The surface this binder covered on the ribosomal protein bL17, from Syntrophomonas wolfei subsp. wolfei, was mostly helical, with leucines and a tyrosine set among arginines and lysines. Every structure and outcome I describe was a computed prediction, never tested by experiment.

Here was the target: MSYRRLGLRSDHRRSVLRNSVTSLLKEEKISTTETRAKEIKRLTEKMITLGKRGDLHARRQAAAYIMSDEVVQKLFSDIAARYEERNGGYTRLVKTGYRKGDGAPMVMIELVE

And here was the starting minibinder, 79 residues long: SEELEEAAREFAGDDDAFEYLAILQIFASDPESDAAALAEFEAILEAISENVDPEQRPAWRRLRRVMRREFRRERRRLQ

Backbone model:
Amino acid sequence: MSYRRLGLRSDHRRSVLRNSVTSLLKEEKISTTETRAKEIKRLTEKMITLGKRGDLHARRQAAAYIMSDEVVQKLFSDIAARYEERNGGYTRLVKTGYRKGDGAPMVMIELVE
Amino acid sequence: SEELEEAAREFAGDDDAFEYLAILQIFASDPESDAAALAEFEAILEAISENVDPEQRPAWRRLRRVMRREFRRERRRLQ
């Protein structure tokens, strides 16, 4: 049975949104469409809020969503500390143009300073 | 809730239904005021709505309604 057989389910499926949030926390900037960026921004900022709480419940919620233990560790030990004195607004969107195929507005999402 | 899981599976499929359960739990458990937590929850629902294909809108409307109901239930339970 080849790997390309239809019906190989859970091993090869991943949430695009969860991947994007994980990547943004890891790389601290990513490119995407403007509408997708809105979802990623709100979830990433919620993750940073969890990191600022720092308690066990917050860590469990973040670990269930973020797809990398290394990124969870980075969130709670590094990223959250950066924003100790800021309440919200941890990411920004920068317009970068339009995708040629369908003209979708494109943005860069990045963690603020 | 069984209704939330069914609505999520109908909208997103079995493999992606978890996403919406997680979103609900994360946003409903926010220790902020009910008004602030609701505003953030409604904002993520709006962002999702902007990415829903026309043929999926009825399933999204059902899921969104159930998520709003469960959000209020969770806020009351956590008080």

Its second helix lay against the target's Leu43, Lys46, Gln61 and Tyr65, and its third ran along Thr35, Lys38, Glu39 and Arg42. A script made each candidate by swapping residues in the running best.

The first candidate, p.Glu40Asp/p.Ile44Glu/p.Asn51His, was expected to weaken the complex greatly. The binder's Glu40 had paired with target Lys46, Ile44 had rested on Glu39 and Arg42, and Asn51 had hydrogen-bonded to Thr35. No reliable pose emerged, and I could not apportion the blame.

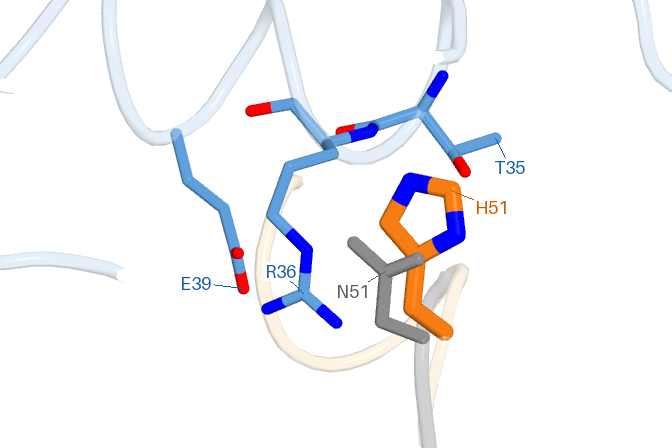
Here is p.Asn51His, old side chain gray and new orange, with target Thr35, Arg36 and Glu39 in blue. Throughout, dashed lines are the polar contacts of just the one model drawn; the text goes by what most predictions agree on, which may be fewer bonds.

Modelling p.Glu40Tyr/p.Ala43Asp/p.Ile44Glu suggested far poorer binding, with no dependable placement. Removing a salt bridge to target Lys46 while adding two acids near target Glu39 plausibly upset the charge match.

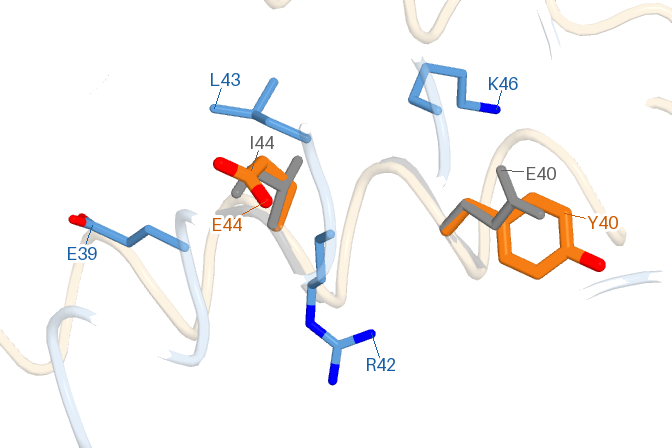
You see p.Ile44Glu and p.Glu40Tyr with target Glu39, Arg42, Leu43 and Lys46.

With p.Asp15Pro/p.Asp16Met/p.Ala43Arg, predicted affinity went sharply down and the pose became uncertain. The binder's Asp15 had touched target Arg13, and its Ala43 target Arg42. Lost negative charge, or an arginine facing another arginine, could have been responsible.

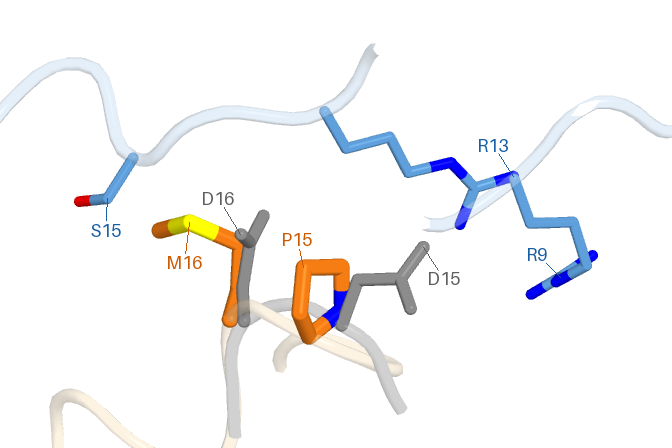
This shows p.Asp16Met and p.Asp15Pro with target Arg9, Arg13 and Ser15.

The binder bearing p.Glu19Pro fell far short of the running best in predicted binding. Its glutamate had hydrogen-bonded to target Ser15 and Tyr65. Proline offered no such bonds and probably distorted the helix, which would explain why no convincing complex formed.

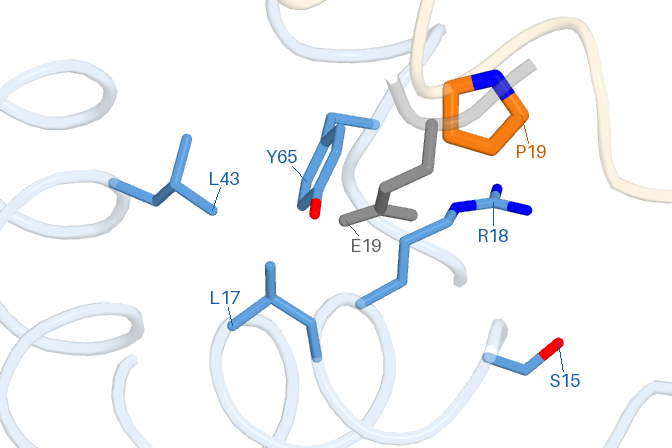
Here p.Glu19Pro appears with target Ser15, Leu17, Arg18, Leu43 and Tyr65.

The p.Ile23Trp variant was predicted to be a much weaker binder, and could not be placed reliably. Isoleucine had nestled against target Leu43, where tryptophan's double ring was perhaps too large.

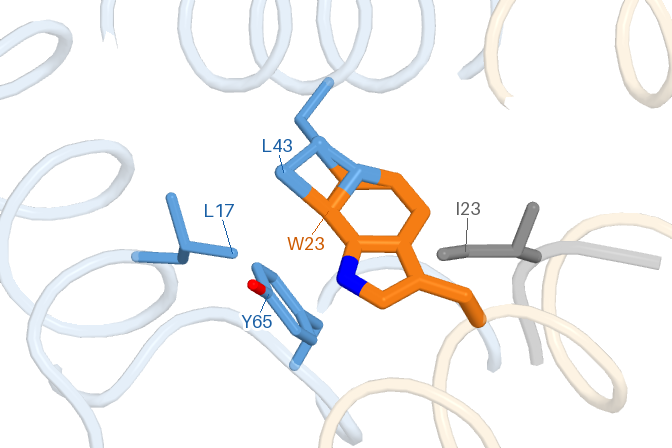
This is p.Ile23Trp beside target Leu17, Leu43 and Tyr65.

At the same position, p.Ile23Thr was expected to weaken the complex severely, again leaving the pose unresolved. Threonine kept the branching but offered target Leu43 less hydrocarbon and a polar hydroxyl. Together, the two swaps suggested that both size and hydrophobicity mattered.

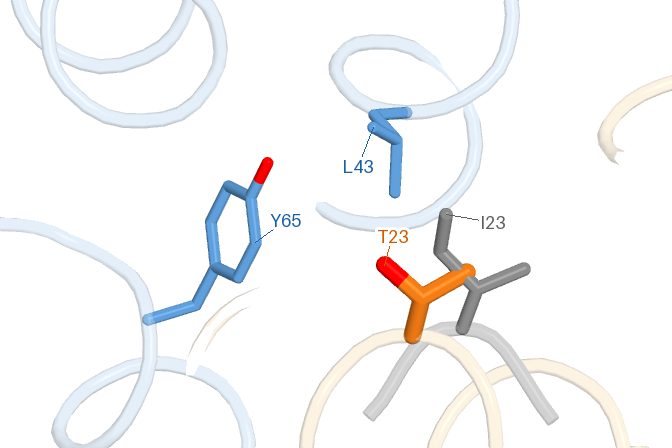
This is p.Ile23Thr beside target Leu43 and Tyr65.

The calculation for p.Asn51Leu pointed to much poorer binding and gave no trustworthy pose. Leucine was about asparagine's size but could not reproduce its hydrogen bond to target Thr35, so polarity seemed important here.

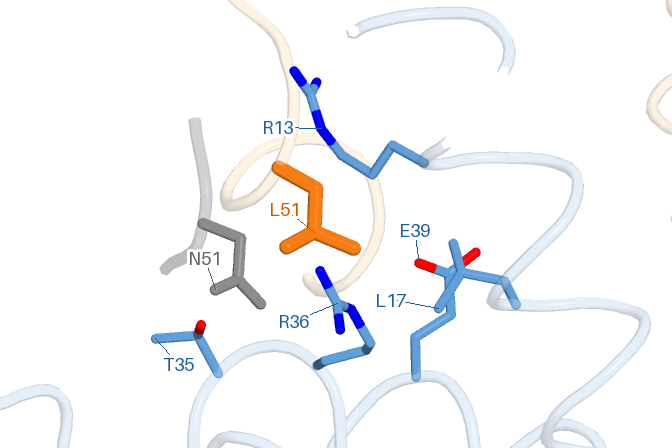
Around p.Asn51Leu are target Arg13, Leu17, Thr35, Arg36 and Glu39.

With p.Phe18Arg, predicted affinity went up, and this candidate became the running best. The phenylalanine had leaned on the target's Arg18, whereas the new arginine found no steady partner. Elsewhere, binder Asp16 gained contact with target Arg14, and binder Asn51 a hydrogen bond to target Glu39. The benefit may have been indirect; the local contacts did not explain it.

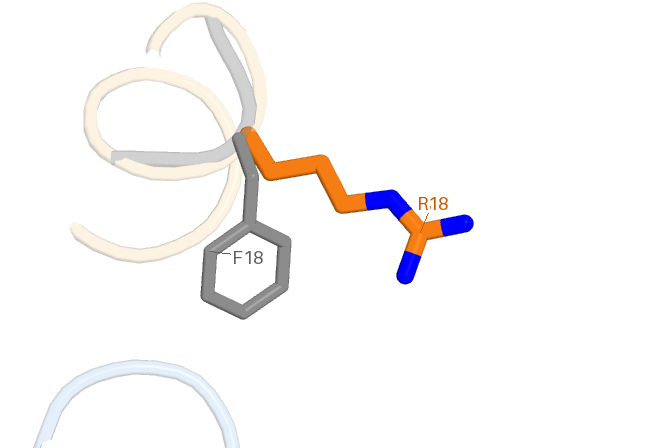
Here is p.Phe18Arg, with no target residue near enough to draw.

The binder bearing p.Ala47Ile badly underperformed that new running best in the predictions, yielding no settled pose. Alanine had sat against target Lys38 and Glu39, probably with little room for a branched side chain.

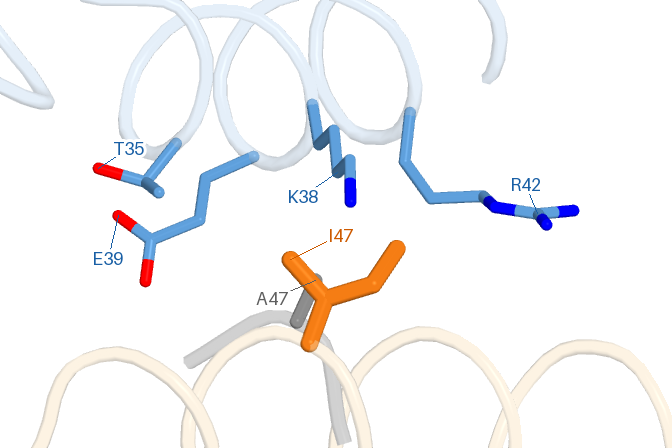
You see p.Ala47Ile with target Thr35, Lys38, Glu39 and Arg42.

The p.Ile26Ala variant was computed to bind far more weakly, with its placement in doubt. Isoleucine had reached target Lys46, Leu50 and Gln61, and a lone methyl group presumably left that space unfilled.

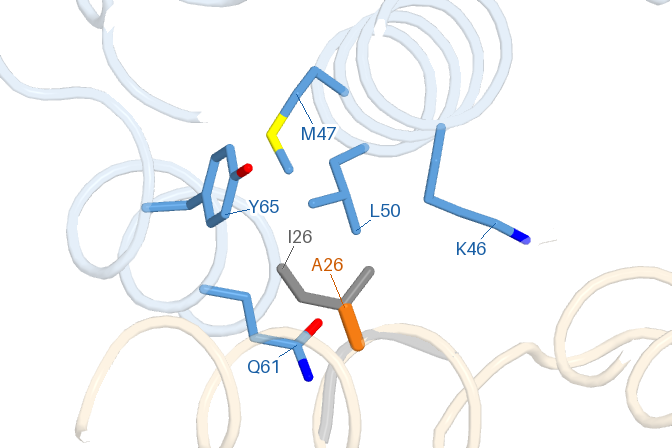
Around p.Ile26Ala are target Lys46, Met47, Leu50, Gln61 and Tyr65.

Next, p.Ala22Leu/p.Ala47Ile/p.Asn51Asp was expected to weaken the complex greatly. The binder's Leu22 met target Ala64 and its Ile47 reached Arg42, but Asp51 lost the hydrogen bonds to target Thr35 and Glu39. The pose shifted, and binder Ile23 came away from target Leu43 and Tyr65. The new contacts apparently did not repay those losses.

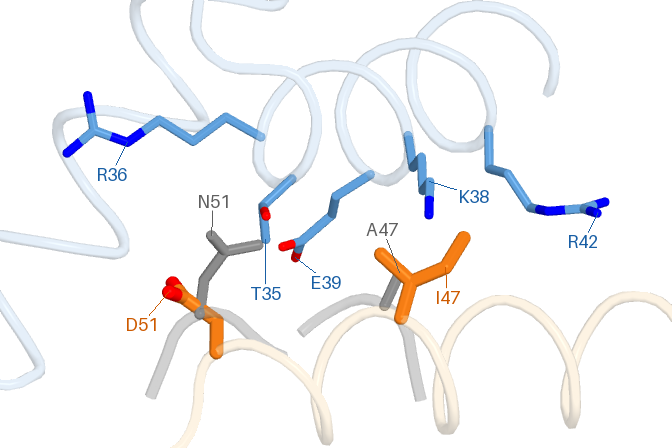
This shows p.Asn51Asp and p.Ala47Ile with target Thr35, Arg36, Lys38, Glu39 and Arg42.

Modelling p.Ile26Val/p.Asp30Leu/p.Asp53Ala suggested far poorer binding, without a credible pose. The binder's loop acids, Asp30 and Asp53, had formed salt bridges with target Lys46 and Arg13, respectively. Losing either could have hurt, as could shortening Ile26.

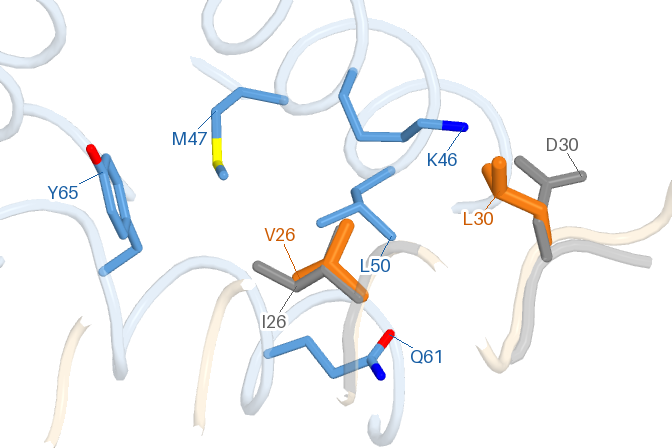
Here p.Ile26Val and p.Asp30Leu appear with target Lys46, Met47, Leu50, Gln61 and Tyr65.

With p.Asp16Gln/p.Ala22Leu/p.Ile44Phe, predicted affinity rose, and all three swaps joined the running best. The binder's Phe44 kept isoleucine's contacts with target Glu39, Arg42 and Leu43 and added Leu17, while Leu22 settled on target Ala64, which alanine had only grazed. Gln16 merely brushed target Ser15. The pose shifted, costing binder Glu19 and Asn51 some packing. Fuller hydrophobic contact was a likely explanation, though no swap was tested alone.

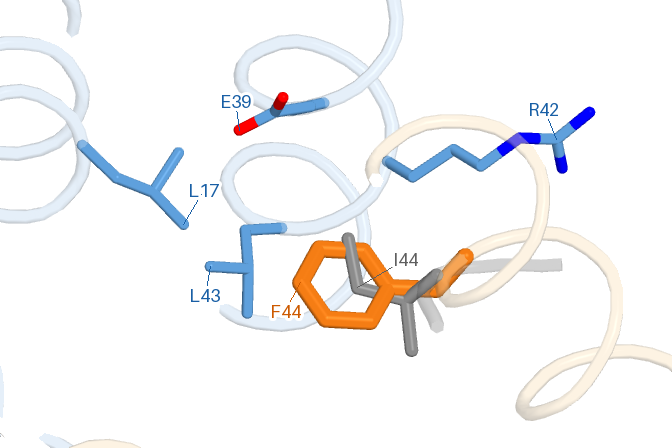
This is p.Ile44Phe among target Leu17, Glu39, Arg42 and Leu43.

The binder bearing p.Glu19Tyr trailed far behind the running best in computed binding. Tyrosine kept a hydrogen bond to target Tyr65 and touched target Arg18, but lost the bond to Ser15. That loss, or the missing negative charge, seemed to outweigh new hydrogen bonds from binder Ser29 to target Arg53.

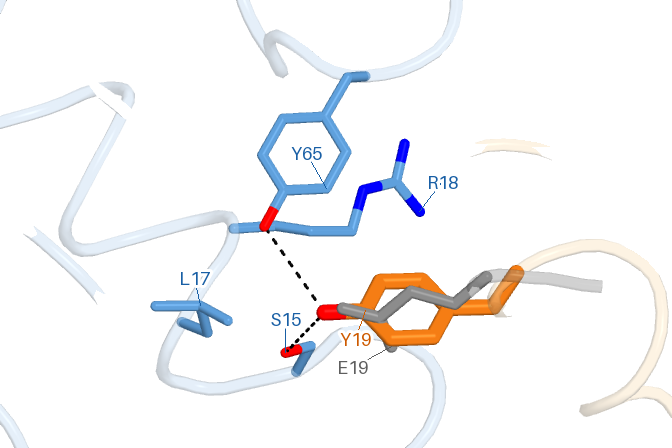
You see p.Glu19Tyr with target Ser15, Leu17, Arg18 and Tyr65.

The p.Leu22Lys/p.Ala43Gly/p.Asn51Asp variant was predicted to be a much weaker binder. Its Lys22 still touched target Ala64, and Gly43 made a backbone hydrogen bond to target Arg42. Asp51 gained a salt bridge to target Arg36 but faced Glu39 with a like charge, and binder Glu19 let go of target Tyr65. Repulsion may have contributed, along with glycine loosening the helix.

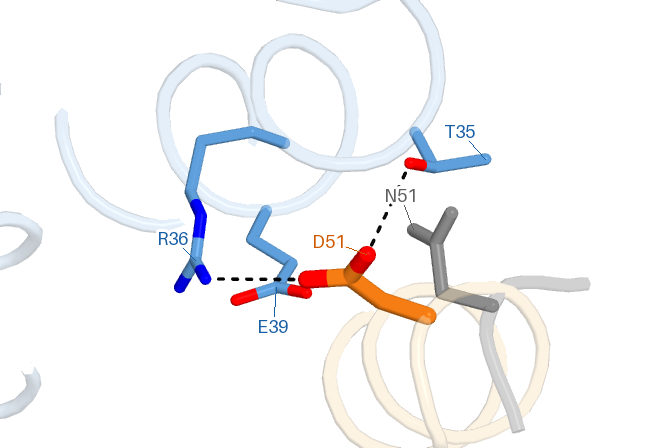
Here is p.Asn51Asp beside target Thr35, Arg36 and Glu39.

The swap p.Ile48Tyr was expected to weaken the complex. The side chain traded contact with target Glu39 for Leu17, while binder Ile26 lost its hold on target Lys46. Despite gains at the binder's Ser29 and Glu40, the larger ring seemed to disturb the fit.

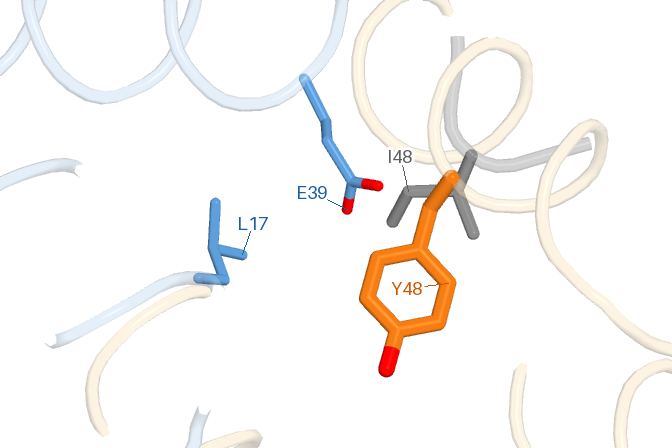
This shows p.Ile48Tyr with target Leu17 and Glu39.

The calculation for p.Ala47Asp/p.Glu50Asp/p.Glu74Arg indicated far poorer binding. The binder's Asp47 gained a salt bridge to target Arg42, but its Asp50, one carbon shorter than glutamate, lost the bridge to Lys38. Binder positions 47 and 48 both parted from target Glu39. Position 74 had no steady target contact before or after, so I suspected the other two swaps.

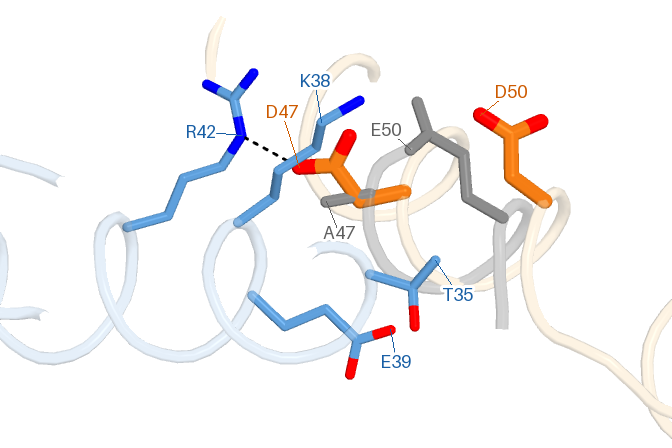
Here p.Ala47Asp and p.Glu50Asp appear with target Thr35, Lys38, Glu39 and Arg42.

The best design overall therefore carried p.Asp16Gln/p.Phe18Arg/p.Ala22Leu/p.Ile44Phe. It was predicted to bind far better than the start, through a confidently modelled interface.

Its sequence was: SEELEEAAREFAGDDQAREYLLILQIFASDPESDAAALAEFEAFLEAISENVDPEQRPAWRRLRRVMRREFRRERRRLQ

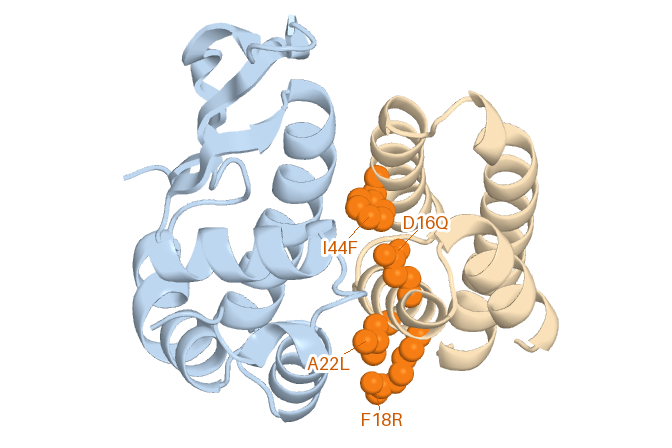
In the whole final complex, the target is pale blue and the binder pale orange, with side chains changed from the start as orange spheres.

So what did this target want? The predictions favored a closely fitted hydrophobic centre: binder Ile23 against target Leu43 and Tyr65, and Ile26 against Lys46 and Gln61. They also favored leucine at 22 and phenylalanine at 44, which arrived together with Gln16, and arginine over phenylalanine at 18.

Around that centre, they favored glutamate at binder position 19 for target Ser15 and Tyr65, and neutral asparagine at 51 for Thr35 and Glu39. Beside target Glu39, they preferred a small alanine at 47 and isoleucine at 48. The binder's acids at 30 and 40 for target Lys46, and at 50 for Lys38, looked worth keeping, although they were changed only in combinations. The things to avoid, by these predictions, were proline within the second helix, resized isoleucines at 23 and 26, extra bulk at 47 or 48 and, more tentatively, new acids close to the target's Glu39.